# Minibinder replacements against Listeria welshimeri GshAB

The target was the ATP-grasp domain of the glutathione biosynthesis bifunctional protein GshAB from Listeria welshimeri serovar 6b.

Target sequence: KLVLAENNIRVPFGDSFSDQALALEAFSLFKDKQIVVKPKSTNYGWGISIFKNKFTTEDYQEALNIAFSYDSSVIIEEFIPGDEFRFLVINDKVEAVLKRVPANVTGDGIHTVRELVEEKNMDPLRGTDHLKPLEKIRTGPEETLMLSMQKLSWDSIPKANETIYLRENSNVSTGGDSIDYTAEMDDYFKEIAIRATQVLDAKICGVDIIVPRETIDRDKHAIIELNFNPAMHMHCFPYQGEQKKIGDKILDFLF

Starting binder sequence: RKILKDITDEEKQELKDFLKLYDTITPDEFPYLMEQEKNFQFVYEDGKFYIRNKNGNFILLEKK

Structure prediction before any mutation:
């Protein structure tokens, strides 16, 4: 929201457009930024163009043509490199932080991608059709394409400690991980999440922040979403880390 | 629109039981938790936070 920007809280620059001519006229606002051009609603990451370097009006027009072919509404916004985290803020304190990671496997130099996915899907926390807190990693055309784009196949054997992504997005529905990061998260970002909730007088809020991977870039973060009806269950069943006692924290606040 | 003191003791206990569920739930009980989350929804409206209980009462969330 604009209120966050007015209080010096960093949010991605961008807008949505339903008129391609107006989106094209906005080129001057985006020409000197790293940006993402994407359909408002899309599956499998189709129609998304990312410009990390200088791009021409022609490149921008083609990105618009592609995105509008998938949806009548298109989002153009600043590209923020980094990892996505959900901060759960209750009564002006960060009570839990989750790192959201796209569906992935980590190589051991021995097992194929197929075998690693099969093993990871044995986790009792993973299921299908929302019957478990996490979803199994899918093995369909989208994942096959994602591997192919990395010059891999289901039979490739990744090196020890090499992470292979099966999706670009971090949605739980596509087999992503939620990793407890509460103790590991730098207080700098926890304070940013708290300030955002205070600006909006939010007593309970899920704050999504893109945090740069390198400490030197820490000021290049951005809040990408505030959720006033956060999915509390996400903090109860992390793929890695401790279940957080968020119920007690809400109870202490109310009672 | 109500405040916590204005709801019945039964409604208070139902809210407490729901919130405690987050601390006690097991993975096998996940469908039960999802069903309970349908009955208790956080709502932000006009700068104020509420929880809507299963009876449809909007209870203001404020520090005790």
């Amino acid at each position: 929201k604009l209120v966050l920007a007015e209080n010096n809280i960093r949010v991605p620059f961008g807008d949505s457009f339903s008129d391609q001519a107006l989106a094209l006229e906005a080129f001057s606002l985006f020409k000197d930024k790293q940006i993402v051009v994407k359909p408002k609603s899309t599956n499998y990451g189709w129609g998304i163009s990312i410009f990390k370097n200088k791009f021409t009006t022609e490149d921008y027009q083609e990105a618009l043509n592609i995105a509008f072919s998938y949806d009548s509404s298109v989002i153009i916004e600043e590209f923020i490199p980094g990892d996505e985290f959900r901060f759960l803020v209750i009564n002006d304190k960060v009570e839990a932080v989750l790192k959201r990671v796209p569906a992935n496997v980590t190589g051991d130099g021995i097992h194929t991608v197929r075998e690693l996915v099969e093993e990871k899907n044995m986790d009792p926390l993973r299921g299908t059709d929302h019957l478990k807190p996490l979803e199994k990693i899918r093995t369909g055309p989208e994942e096959t394409l994602m591997l192919s784009m990395q010059k891999l196949s289901w039979d490739s054997i990744p090196k020890a400690n090499e992470t292979i992504y099966l999706r670009e997005n971090s949605n739980v529905s596509t087999g992503g991980d939620s990793i407890d990061y509460t103790a590991e998260m730098d207080d700098y970002f926890k304070e940013i999440a708290i300030r955002a909730t205070q600006v909006l007088d939010a007593k309970i809020c899920g704050v999504d922040i893109i945090v740069p991977r390198e400490t030197i870039d820490r000021d290049k973060h951005a809040i990408i979403e505030l959720n006033f009806n956060p999915a509390m269950h996400m903090h109860c069943f992390p793929y890695q880390g401790e279940q957080k006692k968020i119920g007690d924290k809400i109870l202490d606040f109310l009672f | 629109r109500k405040i916590l003191k204005d709801i019945t003791d039964e409604e208070k206990q139902e809210l407490k039981d729901f919130l405690k569920l987050y601390d006690t739930i097991t993975p096998d009980e996940f469908p039960y938790l999802m069903e309970q989350e349908k009955n208790f929804q956080f709502v932000y409206e006009d700068g104020k936070f509420y929880i809507r209980n299963k009876n449809g009462n909007f209870i203001l969330l404020e520090k005790k």

All structures and outcomes here were computed, and none was tested by experiment.

## The binder's C-terminal tail

Round 1 made the replacement E62K in the binder's tail, where Glu62 only grazed target Phe253 and Leu254. With this change, predicted affinity was preserved. Lys62 found no lasting partner, which probably explained why reversing the charge mattered little. The starting design remained the baseline.

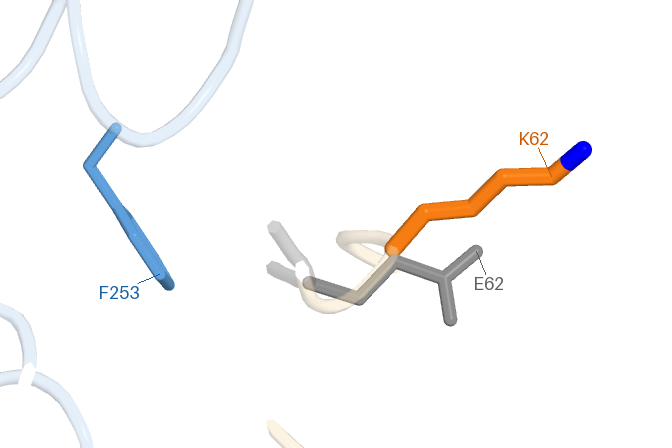
E62K beside target Phe253, with the old side chain in gray, the new one in orange and the target in blue. In every panel, a dashed line is a polar contact in that particular model; some don't hold up in repeat predictions, and the text doesn't count them.

Round 2 tried K64R. Binder Lys64 lay against target Leu254 and Phe255 and hydrogen-bonded to the backbones of Phe253 and Phe255. The variant was predicted to match the baseline and was not kept. Arg64 lost the bond to Phe253 but retained the other contacts, as might be expected of another long, positive side chain.

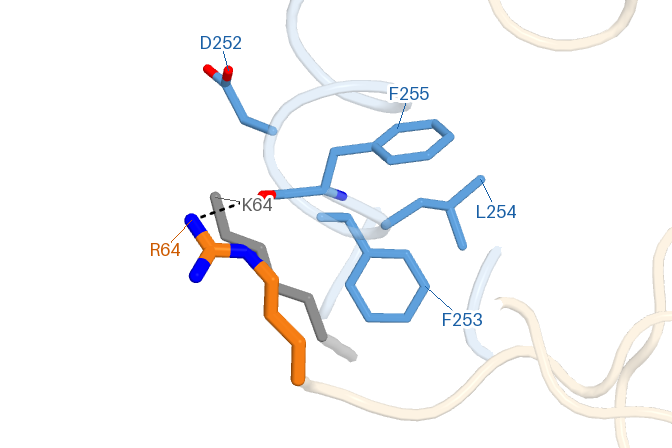
K64R with target Asp252, Phe253, Leu254 and Phe255.

## The binder's two helices and tail

Round 3 combined Y22R/P31I. Tyr22, in the binder's first helix, rested on target Met232, Cys236 and Ile246 and made a backbone hydrogen bond to Gln243, while binder Pro31 brushed target Leu131. All told, the variant bound far more weakly in the prediction and was dropped. It could not be placed reliably on the target. Putting a charge into a nonpolar patch was a plausible cause, but the two replacements were not tested separately.

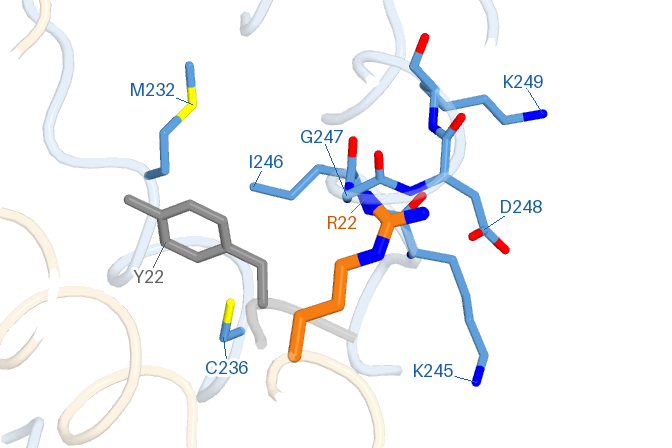
Y22R laid onto the baseline's pose, near target Met232, Cys236 and Ile246.

Round 4 paired D23K/P27F. Binder Asp23 hydrogen-bonded to the backbone of target Ile246, Gly247 and Asp248, and binder Pro27 touched target Leu125 and Phe237. Incorporating the pair reduced predicted affinity, so the baseline stood. The model gave no dependable binding position. Aspartate can accept hydrogen bonds from the exposed amides at the start of a helix, whereas lysine cannot. That loss may have mattered, as may the bulk of Phe27.

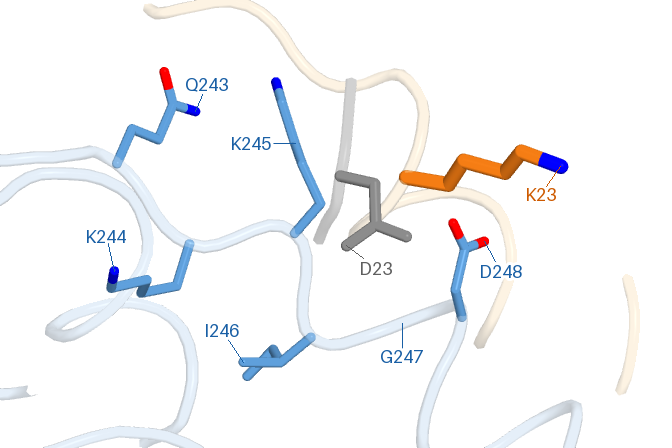
D23K beside the target stretch from Gln243 to Asp248.

Round 5 placed E62I in the tail, where binder Glu62 skimmed target Phe253 and Leu254. The replacement did not move computed binding and was set aside. Like lysine before it, Ile62 made no stable contact, suggesting that this position contributed little whether charged or nonpolar.

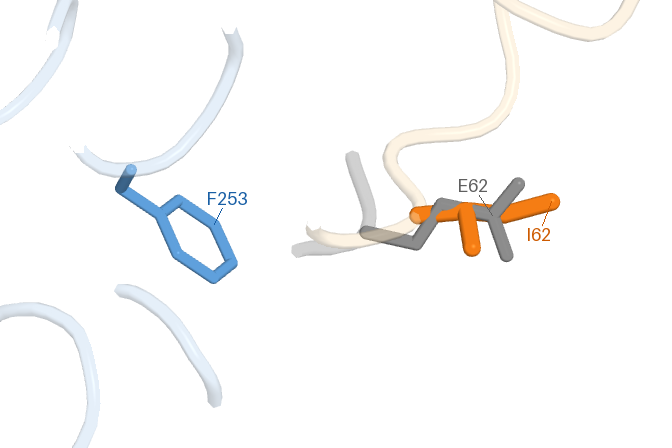
E62I near target Phe253.

Round 6 tested M34K in the binder's second helix, where Met34 leaned on target His233. The model suggested that recognition of the target was unaffected, and methionine stayed. Lys34 left His233 and only just reached target His130, so the methionine contact appeared dispensable.

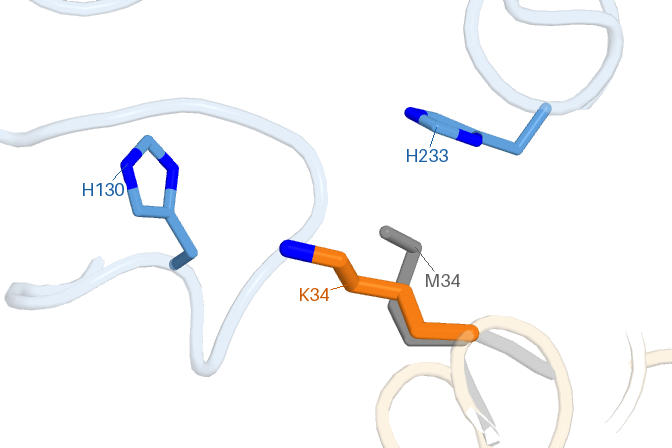
M34K with target His130 and His233.

Round 7 introduced L19F in the binder's first helix, where Leu19 sat against target Ile250 and Leu251. With this replacement, predicted affinity climbed, and the variant became the baseline. Phe19 kept both contacts and also reached target Leu254, so the larger ring probably covered this hydrophobic helix face more fully. Elsewhere, binder Tyr22 gained contact with target His233, and the tail loosened its hold on target Phe253.

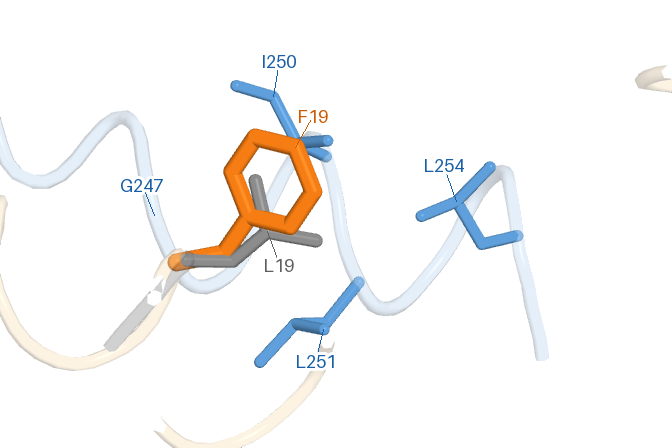
L19F with target Gly247, Ile250, Leu251 and Leu254.

## The binder's tail and strands

Round 8 repeated K64R on the Phe19 baseline, in which binder Lys64 touched target Phe255 and hydrogen-bonded to the backbones of Asp252 and Phe255. The resulting binder was predicted to equal the baseline and was not adopted. Arg64 kept only a glancing contact with target Phe253, which suggested that these terminal bonds were worth little.

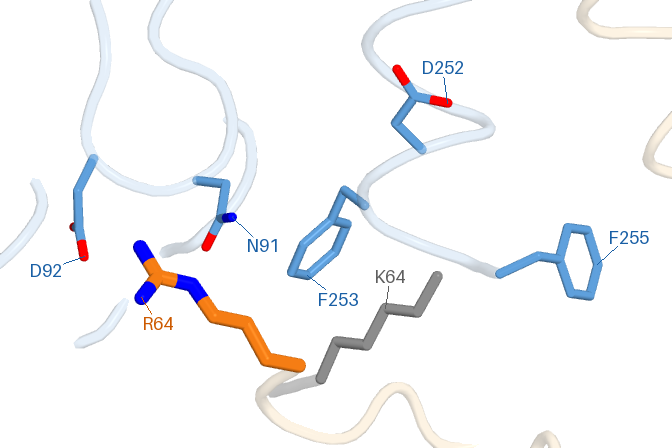
K64R near target Asp92, Asp252, Phe253 and Phe255.

Round 9 combined Y44H/K64R. Tyr44, on the binder's first strand, lay on target Phe228 and hydrogen-bonded to the backbone of Leu200, while binder Lys64 held the target's C-terminal end as before. Overall, the variant bound no differently in the model, leaving the baseline unchanged. His44 lost the hydrogen bond but stayed on Phe228, and Arg64 bonded to the backbones of target Phe253 and Leu254. Ring contact may have been enough at position 44.

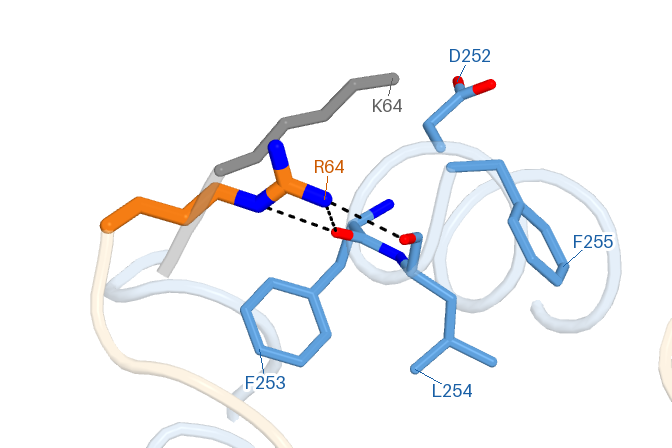
K64R in the double variant, with target Asp252 through Phe255.

Round 10 made F49Q on the binder's second strand, where Phe49 pressed against target Ile204 and Phe228. Incorporating it boosted predicted affinity greatly, and it joined L19F in the baseline. Gln49 still touched Ile204 and now hydrogen-bonded to the backbones of target Lys203, Ile204 and Phe228. Its amide can both donate and accept hydrogen bonds, so it likely satisfied backbone groups that a phenyl ring could only cover. Binder Lys20 also gained a salt bridge to target Asp248.

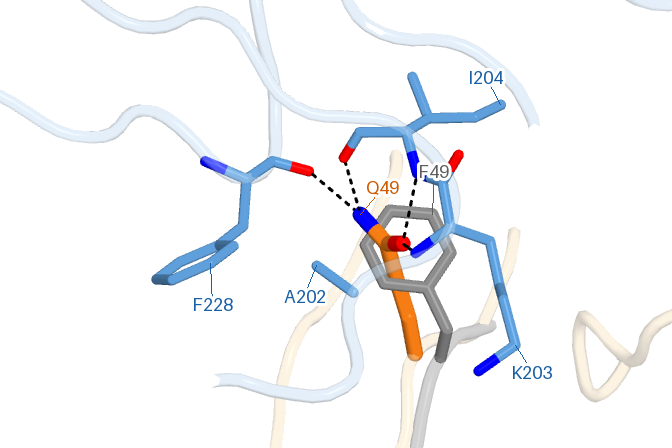
F49Q with target Ala202, Lys203, Ile204 and Phe228.

## The aromatic residues around target Met232 and His233

Round 11 tried Y22W. Binder Tyr22 contacted target Met232, His233, Cys236 and Ile246, with a backbone hydrogen bond to Gln243. The replacement impaired modelled binding and was discarded. Trp22 kept Met232 and Ile246 but traded the other partners for target Gly247 and Ile250. Binder Leu33 and Glu37 also lost their contacts with His233, suggesting that the larger ring fitted differently and disturbed its surroundings.

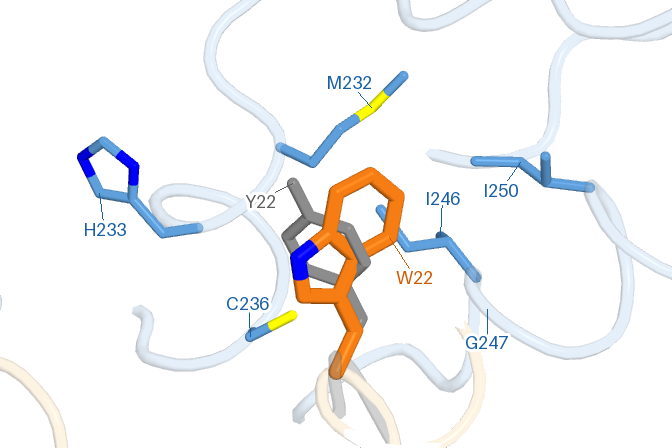
Y22W among target Met232, His233, Cys236, Ile246, Gly247 and Ile250.

Round 12 tested F30W in the binder's second helix, where Phe30 met target His130, Lys132, Pro133, His233 and Phe237. The model indicated no effect on recognition, and phenylalanine was retained. Trp30 added target Leu131 and Cys236 and gave up His130, while binder Ile25 and Leu33 came away from target Phe237 and His233, respectively. The gains and losses may have cancelled.

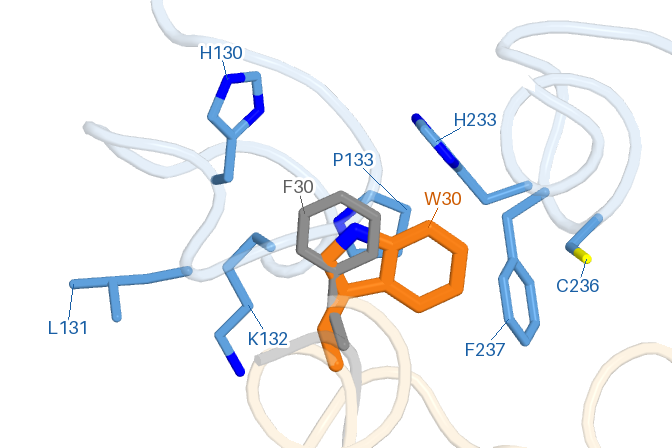
F30W with target His130 through Pro133, His233, Cys236 and Phe237.

Round 13 introduced F42Y on the binder's first strand. Phe42 nestled against target Ile204, Asn229 and Met232 and made a backbone hydrogen bond to Asn229. With tyrosine there, expected affinity held steady, so the baseline stayed. Tyr42 reproduced those contacts, implying that the shared ring and backbone did the work and the hydroxyl added little.

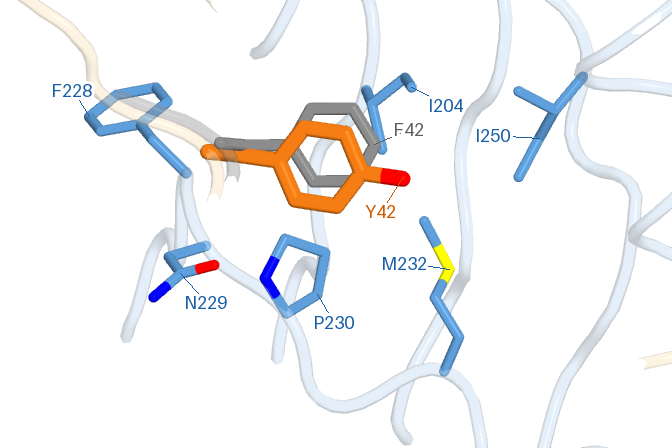
F42Y with target Ile204, Asn229 and Met232.

## The turn between the binder's helices, and its second strand

Round 14 paired I25S/P27V. Binder Ile25, in the connecting loop, touched target Phe237, and binder Pro27 touched target Leu125 and Phe237. The variant was predicted to outbind the baseline, and both replacements were carried forward. Ser25 scarcely reached the target, whereas Val27 kept proline's partners and added target Lys132. Binder Phe30 also gained target Leu131. The second helix may have settled better against this target loop, though neither replacement could be credited alone.

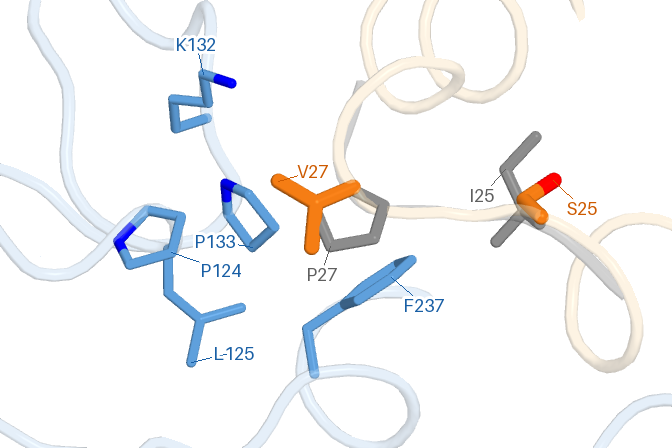
I25S/P27V with target Leu125, Lys132, Pro133 and Phe237.

Round 15 combined D23Y/Q49I. Both original binder residues hydrogen-bonded to the target backbone, Asp23 at Ile246, Gly247 and Asp248, and Gln49 at Lys203, Ile204 and Phe228. All told, the variant was computed to bind far more weakly and was rejected. Tyr23 lay against target Lys245, Gly247 and Asp248, and Ile49 against target Ala202 and Phe228, but neither formed hydrogen bonds there. Losing both polar anchors probably caused the drop, although the share of each was unknown.

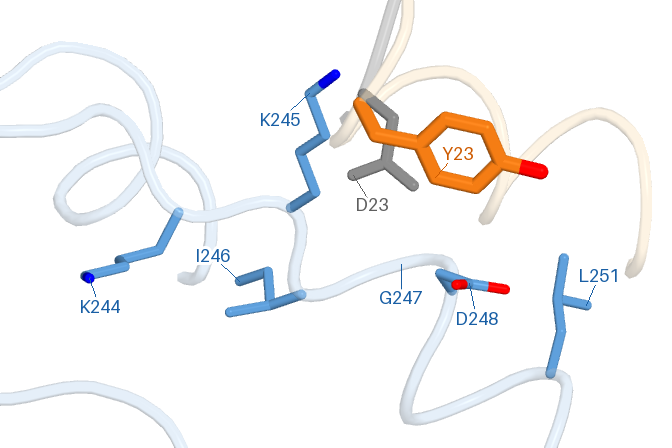
D23Y beside target Lys245 through Asp248 and Leu251.

## The whole interface

The best design carried L19F/I25S/P27V/F49Q and was predicted to bind far better than the starting design.

Final binder sequence: RKILKDITDEEKQELKDFFKLYDTSTVDEFPYLMEQEKNFQFVYEDGKQYIRNKNGNFILLEKK

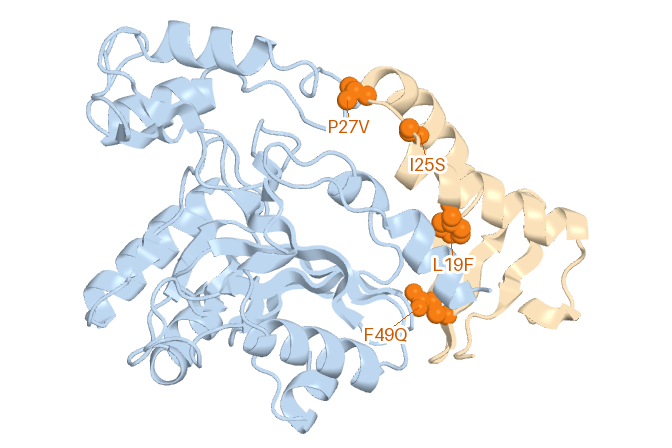
The final complex, with the target in pale blue, the binder in pale orange and the side chains changed from the start as orange spheres.

The predictions favored polar side chains where the target exposed its backbone. Glutamine at binder position 49, facing target Lys203, Ile204 and Phe228, was the clearest case. Aspartate at position 23 appeared to suit the start of the target helix at Ile246, despite the like charge of nearby Asp248, although it was only ever replaced alongside another residue.

On the nonpolar surfaces, the predictions favored aromatic rings of suitable size: binder Phe19 on target Ile250, Leu251 and Leu254, and binder Tyr22 among target Met232, Cys236 and Ile246. Binder position 30 accepted phenylalanine or tryptophan, and position 42 phenylalanine or tyrosine. Binder Ser25 and Val27 were favored as a pair near target Phe237, while the changes tried at binder positions 34, 44, 62 and 64 made little difference.

The predictions argued against tryptophan at binder position 22 and phenylalanine at 49. On the less direct evidence of paired replacements, they also disfavored arginine at 22, isoleucine at 49 and giving up Asp23.